# Editing a nanobody against the clostridial protein Veg

The starting design is a 112-residue nanobody (VHH) modelled against protein Veg from Clostridia. All structures and outcomes here are computed, and none is measured. Residues are numbered sequentially along each chain, rather than by an antibody scheme.

Target sequence: MIKPTKNIADIKQMVKACSYKHVAVRVNLGRNKILSYSGVLSGIYPALFTVKPDDTDFLGKTAYSYSDVLCGSVKIKQIQ

Starting binder: EVQLVESGGGLVQAGGSLRLSCVASGISLSNNIMAWYRQPPGNERDWVATITNTKAIYADSVKGRFTVSRDNAKNTLYLQMNSLEPEDTATYYCWDFFDDIWGQGTLVTVSS

Backbone model:
């Protein structure tokens, strides 16, 4: 049975498991605006993590807090 | 509501070609991450390809033979399948990566 992710520690563990892997990111920018992109999870820090976008011309935000993931504003999944 | 509808499947001889379509409604494909999967008879679904905002990534078994593309004006995802082999026989599904939405599938049968 898969438990839903419920706290910051679980989110950090999930993000660490994707470290330096190719990931997809979906960002809810508010007002029904969704942005999705792919990249490499490039950095893991105590308060945030970073993604290096595949598109070098990508202009959006590429650093996210673990709270952003917990509240659902950001989703991150490994690409096969 | 997001809906994905695949079409273009059929019977084709080995070495032949087919182009599958997946028409999306309720989402815009231009800023979405989509995938093709296939399910051979009696087996689990296998990943075929993923298309991101900048590139397409393929399973080794189809690399060089299959091409994913999209037509943003028609909100349609395509899978061009060339040099088909009997092992490509499967029901092909398109998939919305983040929303976990599947189409109904379209059957491709490759005869020897």

The binder sits mainly on the target's β-strands. In CDR1, Ile33 rests on target Ala24, Ser36 and Tyr37. In CDR2, Thr52 and Asn53 hydrogen-bond to target Ser38, while Thr54 and Lys55 meet target Asp55 and Asp54, respectively. In CDR3, Phe97 and Phe98 cover the surface around target Ala24 and Lys77, and Asp99 forms a salt bridge with target Arg26. Framework Trp47 touches target Gln80.

Each new design is made from, and compared with, the best so far, called the parent.

## 1. K55T/D99G

Scoring K55T/D99G suggests poorer predicted binding. In the parent, binder Lys55 lies against target Asp54, and Asp99 pairs with target Arg26. The edits remove both charges, and the design has no reliable pose. Lost charge complementarity is a possible cause, though neither edit can be singled out. The parent stays.

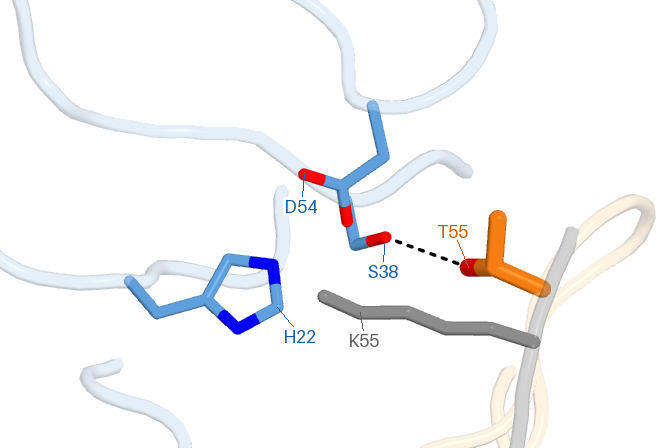
K55T near target His22, Ser38 and Asp54, with the old side chain gray, the new one orange and target residues blue. Each close-up shows one of several predicted models, with close polar atoms joined by dashes; the discussion ignores those that don't recur across predictions.

## 2. A56L/I57L

With A56L/I57L, the predicted association improves. Binder position 56 makes no lasting contact as either alanine or leucine. Ile57 grazes target His22, Ile79 and Gln80, and Leu57 grazes only His22 and Ile79. These faint contacts do not explain the gain. Both edits are carried forward in the new parent.

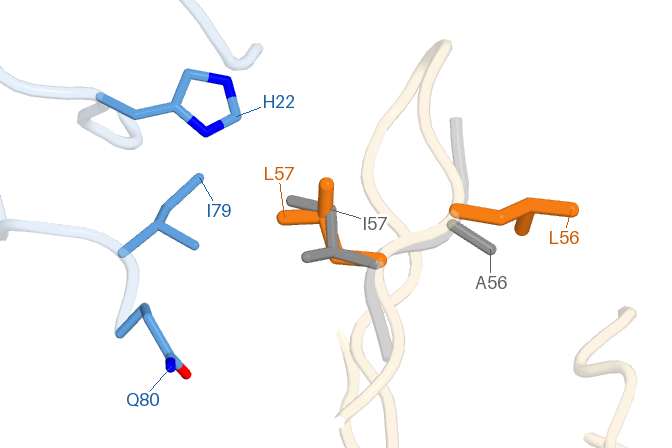
A56L/I57L with target His22, Ile79 and Gln80.

## 3. I33Q

With I33Q in place, the binder is expected to bind much worse. The parent's Ile33 presses against target Ala24 and Ser36, whereas the glutamine design finds no dependable pose. A flexible polar amide is probably a poor substitute for a compact hydrocarbon against these small side chains. The edit is dropped.

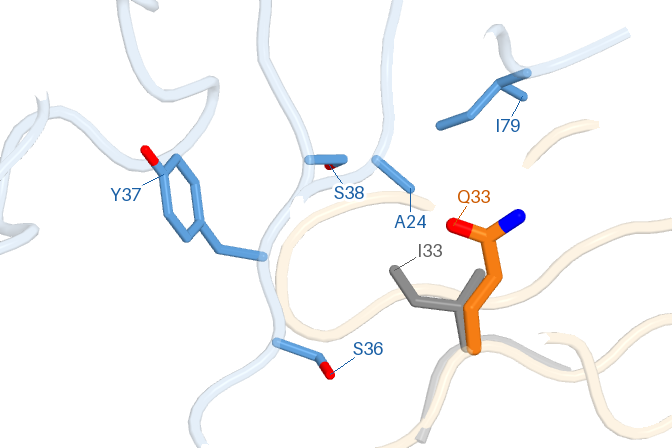
I33Q, laid onto the parent's pose, with target Ala24, Ser36, Tyr37, Ser38 and Ile79.

## 4. N31D/F98Y

N31D/F98Y makes the modelled binder less sticky toward the target. The backbone of binder Asn31 hydrogen-bonds to target Ser36, which Asp31 only brushes. Phe98 covers target Ala24, Val25, Arg26, Lys75 and Lys77, but Tyr98 lies on Arg26 and Ile34.

The pose shifts. Binder Thr50 and Trp95 gain contact with target Ile79, while Thr52 and Asn53 lose hydrogen bonds to target Ser38. The exchange appears unfavorable, and the parent is kept.

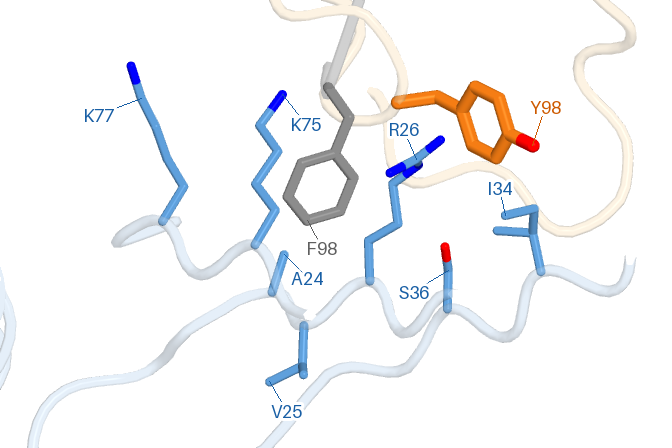
F98Y with target Ala24, Val25, Arg26, Ile34, Ser36, Lys75 and Lys77.

## 5. K55H/D99Q

Scoring K55H/D99Q predicts far poorer binding. In this parent, binder Lys55 forms a salt bridge with target Asp54, and Asp99 forms one with target Arg26. Histidine and glutamine are polar but largely or wholly uncharged, and no convincing pose emerges. As in design 1, neutralizing both positions may be the cause. Neither edit is kept.

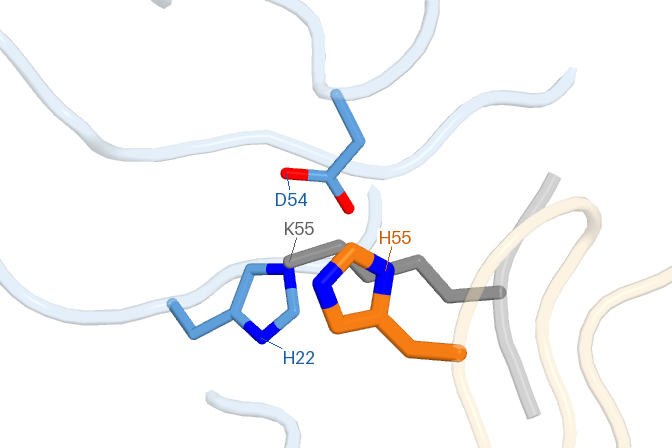
K55H with target His22 and Asp54.

## 6. K55P/L57F

With K55P/L57F, the computed association deteriorates. Binder Pro55 still touches target Asp54 but cannot form lysine's salt bridge. Phe57 settles on target His22, which Leu57 only skims, and no longer reaches Ile79. Binder Thr52 and Asn53 also lose contacts with target Ser38 and Tyr37. Proline's rigidity or the larger ring may disturb CDR2, and the parent stays.

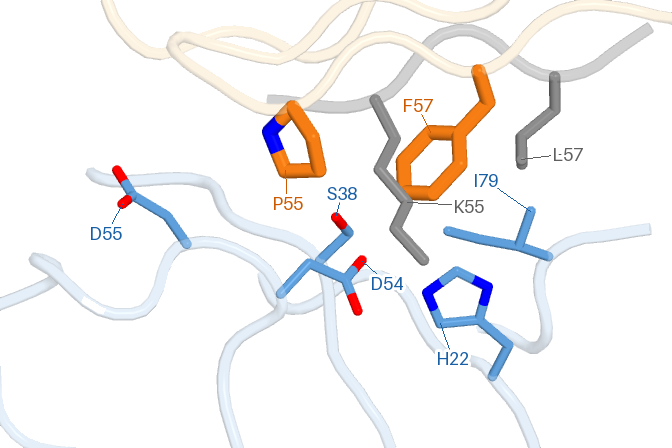
K55P/L57F with target His22, Ser38, Asp54, Asp55 and Ile79.

## 7. L29V/F98D

With L29V/F98D in place, the binder is predicted to bind better. Binder position 29 has no persistent contact before or after. Asp98 gives up the broad footprint of Phe98 and instead hydrogen-bonds to target Ser36.

The pose moves, and binder Phe97 now covers the patch that Phe98 held: target Ala24, Val25, Arg26, Lys75 and Lys77. Binder Ile33 gains target Ser38 and Ile79, and Trp47 also reaches Ile79, although Thr52 and Asn53 lose hydrogen bonds to Ser38. One ring on the patch with an acid beside it may suit this basic surface better than two rings, but the edits are not tested separately. Both enter the new parent.

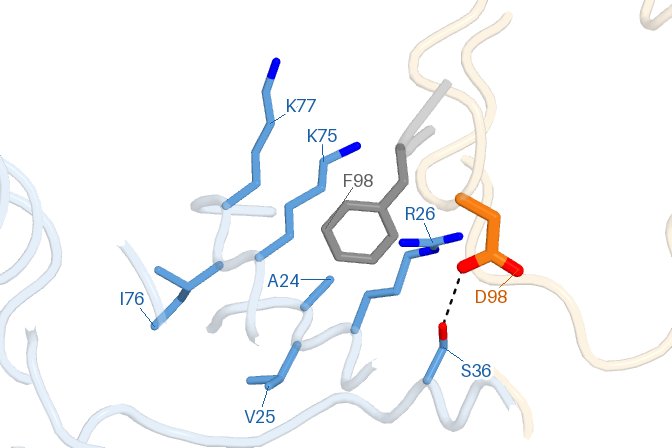
F98D with target Ala24, Val25, Arg26, Ser36, Lys75, Ile76 and Lys77.

## 8. T54I/F97R

T54I/F97R greatly weakens predicted binding. Binder Thr54 only skims target Asp54 and Asp55, whereas Phe97 fills the central patch and makes a backbone hydrogen bond to target Lys75. The edited design has no reliable pose. Arg97 would bring positive charge among target Arg26, Lys75 and Lys77, making it the likelier cause, though Ile54 may contribute. Both edits are dropped.

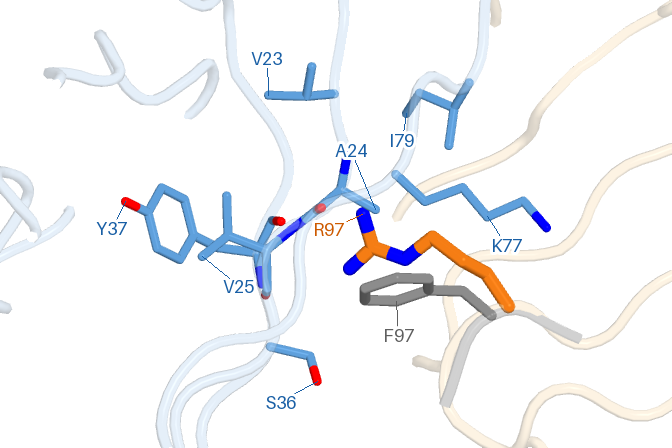
F97R, laid onto the parent's pose, with target Val23, Ala24, Val25, Ser36, Tyr37, Lys77 and Ile79.

## 9. K55R/D98V

Scoring K55R/D98V points to much poorer predicted binding. Binder Arg55 keeps lysine's contact with target Asp54, adds a salt bridge to it and reaches His22. Val98 loses the hydrogen bond to target Ser36 and makes a backbone one to Arg26. Binder Asp100 switches its salt bridge from target Lys77 to Lys75. Removing an acid near basic residues may be costly, but these contacts hardly explain so large a drop. The parent stays.

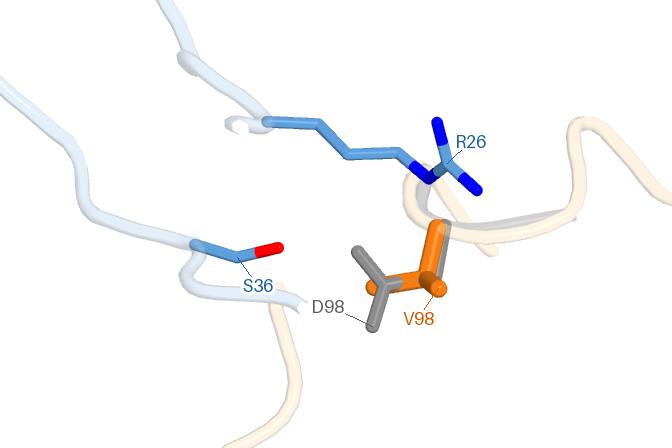
D98V with target Arg26 and Ser36.

## 10. T54V/D98E

With T54V/D98E, the predicted association holds about level. Binder Val54 fits more closely than threonine against target Asp54 and Asp55. Glu98 preserves the hydrogen bond to target Ser36 and adds a salt bridge with Arg26, while binder Lys55 gains target His22. The longer acid seems tolerated, yet the added contacts bring no clear benefit, so the parent is retained.

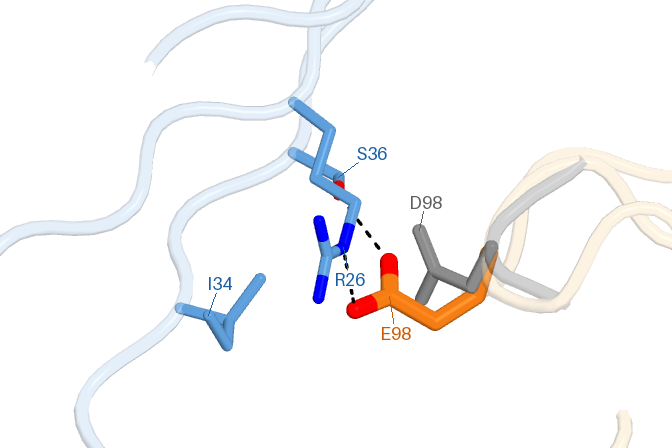
D98E with target Arg26, Ile34 and Ser36.

## 11. T54K

With T54K in place, the binder is expected to bind better. Where binder Thr54 only grazes target Asp54 and Asp55, Lys54 lies against both and forms a salt bridge with Asp55. Binder Asp98 also gains a backbone hydrogen bond to target Lys75. This single edit earns the credit, probably because a long, positive side chain complements the acidic loop. The design becomes the parent.

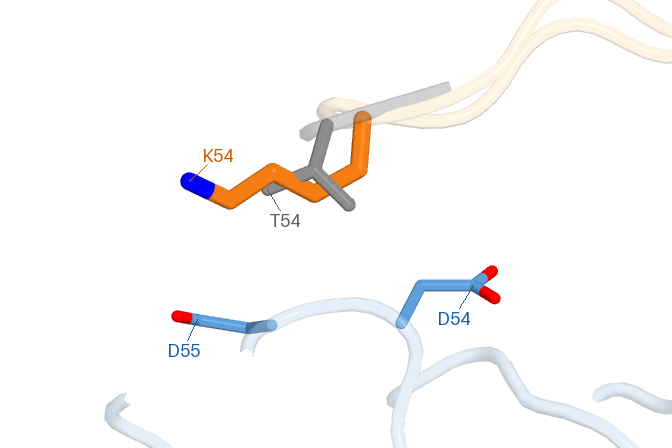
T54K with target Asp54 and Asp55.

## 12. K55I/D99E

K55I/D99E makes the modelled binder less sticky. Binder Ile55 touches target Asp55 as well as lysine's partner Asp54, but offers them no charge. Position 99 only brushes target Lys75 with either acid.

Binder Ile33 trades target Ser38 and Ile79 for Ser36, and Asp100 settles on target Lys77. The hydrogen bond to the target's Ile79 backbone passes from binder Thr50 to binder Tyr37. Either the lost charge or this rearrangement could explain the decline. The parent stays.

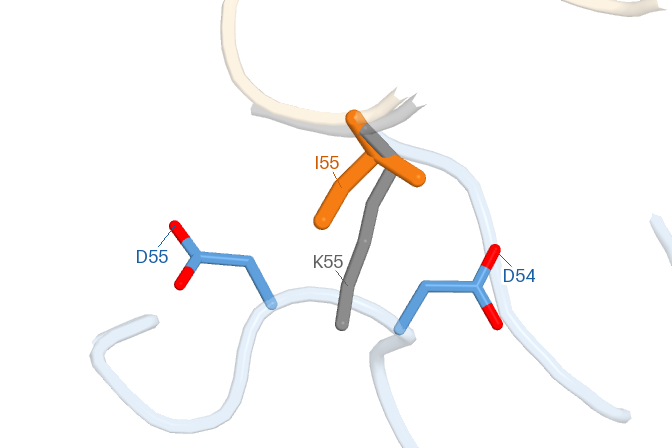
K55I with target Asp54 and Asp55, the old binder laid onto the new pose.

## 13. T52S/D100G

Scoring T52S/D100G suggests weaker predicted binding. Binder Ser52 hydrogen-bonds to target Ser38, where threonine provides packing. Asp100 lightly touches target Lys75 and Lys77, while Gly100 skims only Lys75, and binder Asp98 loses its backbone hydrogen bond to that residue. Glycine may loosen CDR3 as well as removing a useful charge, though the lost threonine methyl could also matter. Neither edit is kept.

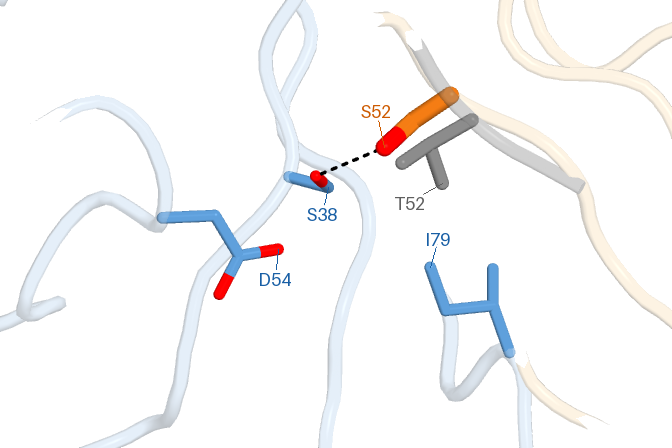
T52S with target Ser38, Asp54 and Ile79.

## 14. F97Q/D98Y

With F97Q/D98Y, the computed association deteriorates sharply. The edits remove both the binder's ring on the central patch and the acid that hydrogen-bonds to target Ser36. No dependable pose results. Glutamine probably cannot replace the ring's flat nonpolar surface, and tyrosine adds bulk where there was a small charged group. The parent is unchanged.

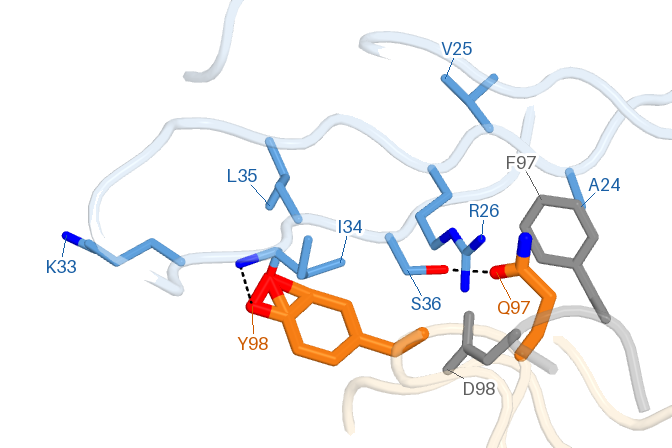
F97Q/D98Y with target Ala24, Val25, Arg26, Lys33, Ile34, Leu35 and Ser36.

## 15. F97G

With F97G in place, the binder is predicted to bind far worse. Glycine strips away the ring that spans target Ala24, Val25, Arg26, Lys75 and Lys77, and no convincing pose remains. This edit isolates the importance of binder Phe97. Its ring probably anchors the loop against the small residues and the hydrocarbon stems of the basic ones. The edit is dropped.

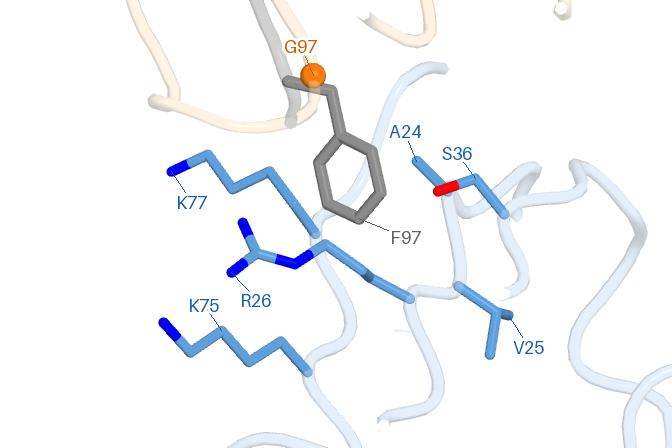
F97G with target Ala24, Val25, Arg26, Ser36, Lys75 and Lys77.

## 16. T52E/F97Y

T52E/F97Y greatly reduces the binder's predicted hold on the target. The parent's Thr52 rests on target Ser38 and its Phe97 on the central patch, but the new design cannot be placed reliably. The tyrosine hydroxyl may not fit, or glutamate may be too long and too near the target's acidic loop. The pair does not distinguish these possibilities, and the parent stays.

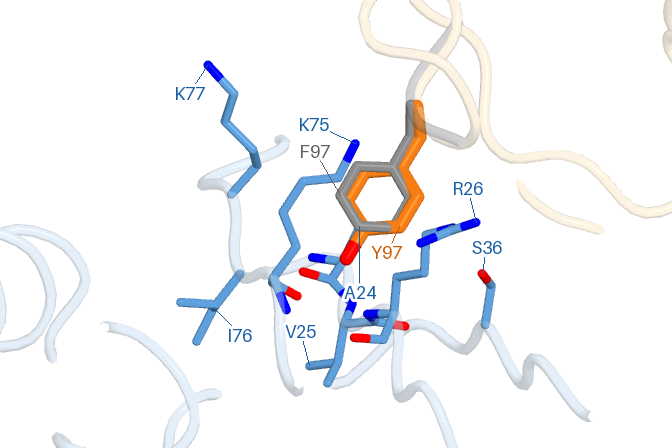
F97Y, laid onto the parent's pose, with target Ala24, Val25, Arg26, Ser36, Lys75, Ile76 and Lys77.

## 17. S28T

Scoring S28T suggests essentially unchanged predicted binding. Neither serine nor threonine at this CDR1 position makes lasting contact with the target, so the extra methyl group presumably has little to act on. The parent is retained.

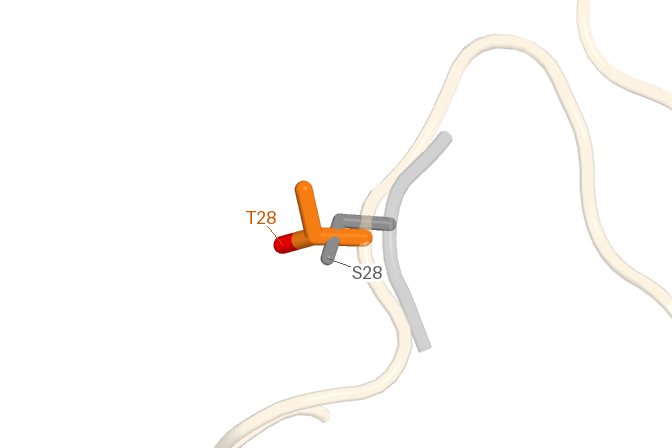
S28T, with no target residue close enough to be drawn.

## 18. I33L/D98L

With I33L/D98L, the modelled association deteriorates greatly. Binder Leu33 keeps target Ala24 and Ser38 but loses isoleucine's contacts with Tyr37 and Ile79. Leu98 lies on target Arg26 and Ile34, without the hydrogen bonds to Ser36 and Lys75. Binder Phe97 gains target Ser36, but Thr50 loses its bond to target Ile79 and Thr52 leaves target Ser38. Altered branching and lost charge may both contribute. Neither edit is kept.

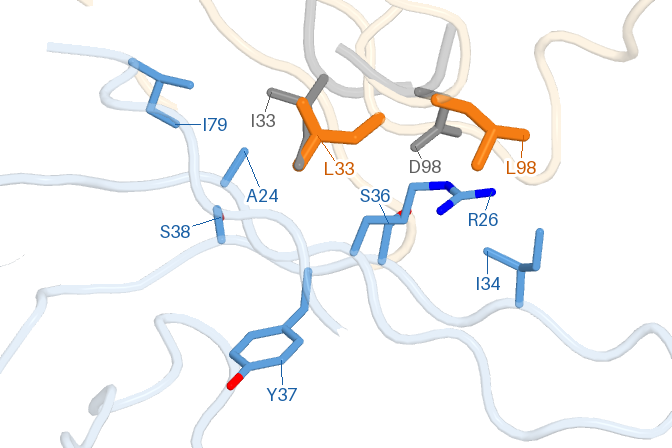
I33L/D98L with target Ala24, Arg26, Ile34, Ser36, Tyr37, Ser38 and Ile79.

## 19. I33F/W95I

With I33F/W95I in place, the binder is expected to bind much worse. Binder Phe33 keeps target Ala24, Tyr37 and Ser38 but exchanges Ile79 for Ser36. Trp95 covers target Lys77 and Ile79, whereas the smaller Ile95 makes no steady contact. Binder Leu57 loses target Ile79, while Phe97 gains it and leaves Ala24 and Val25. Together, the size changes appear to unseat the anchoring ring. The parent stays.

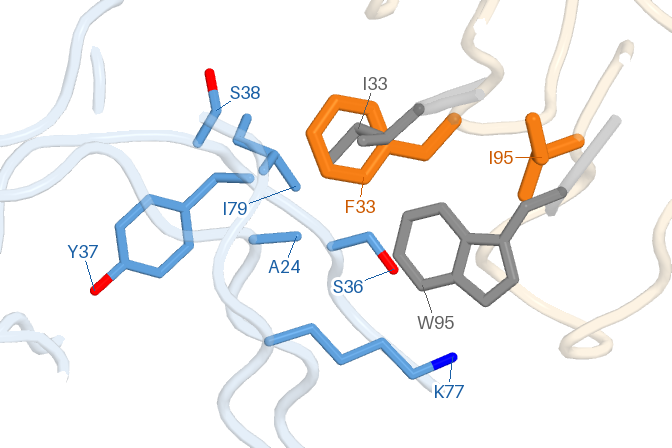
I33F/W95I with target Ala24, Ser36, Tyr37, Ser38, Lys77 and Ile79.

## The final design

Design 11 is the best overall, carrying L29V, T54K, A56L, I57L and F98D. It is predicted to bind far better than the start, and its interface is modelled with confidence.

Final binder: EVQLVESGGGLVQAGGSLRLSCVASGISVSNNIMAWYRQPPGNERDWVATITNKKLLYADSVKGRFTVSRDNAKNTLYLQMNSLEPEDTATYYCWDFDDDIWGQGTLVTVSS

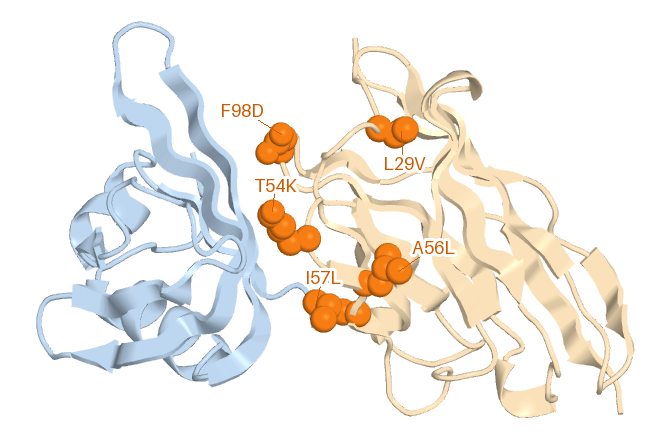
The whole final complex, with the target pale blue, the binder pale orange and side chains that differ from the start as orange spheres.

## What this target wants

The predictions favor a nonpolar center with complementary charges on either side. Binder Phe97 anchors the patch formed by target Ala24, Val25, Arg26, Lys75 and Lys77. Binder Ile33, Trp47, Thr50, Leu57 and Trp95 gather around target Ile79, with Thr50 hydrogen-bonding to its backbone, and Thr52 rests on target Ser38.

Beside the ring, the predictions favor an acid at binder position 98, hydrogen-bonded to target Ser36. Aspartate is retained there, and glutamate appears tolerated. At the opposite edge, they favor lysines at binder positions 54 and 55, facing target Asp54 and Asp55.

Edits to avoid, on these predictions, include replacing Phe97 or Ile33, shrinking Trp95, making position 98 hydrophobic and neutralizing Lys55. Only F97G and I33Q are tested alone, so the other warnings are less certain. Added contacts do not by themselves improve predicted binding, and each edit is best judged by its effect on the whole interface.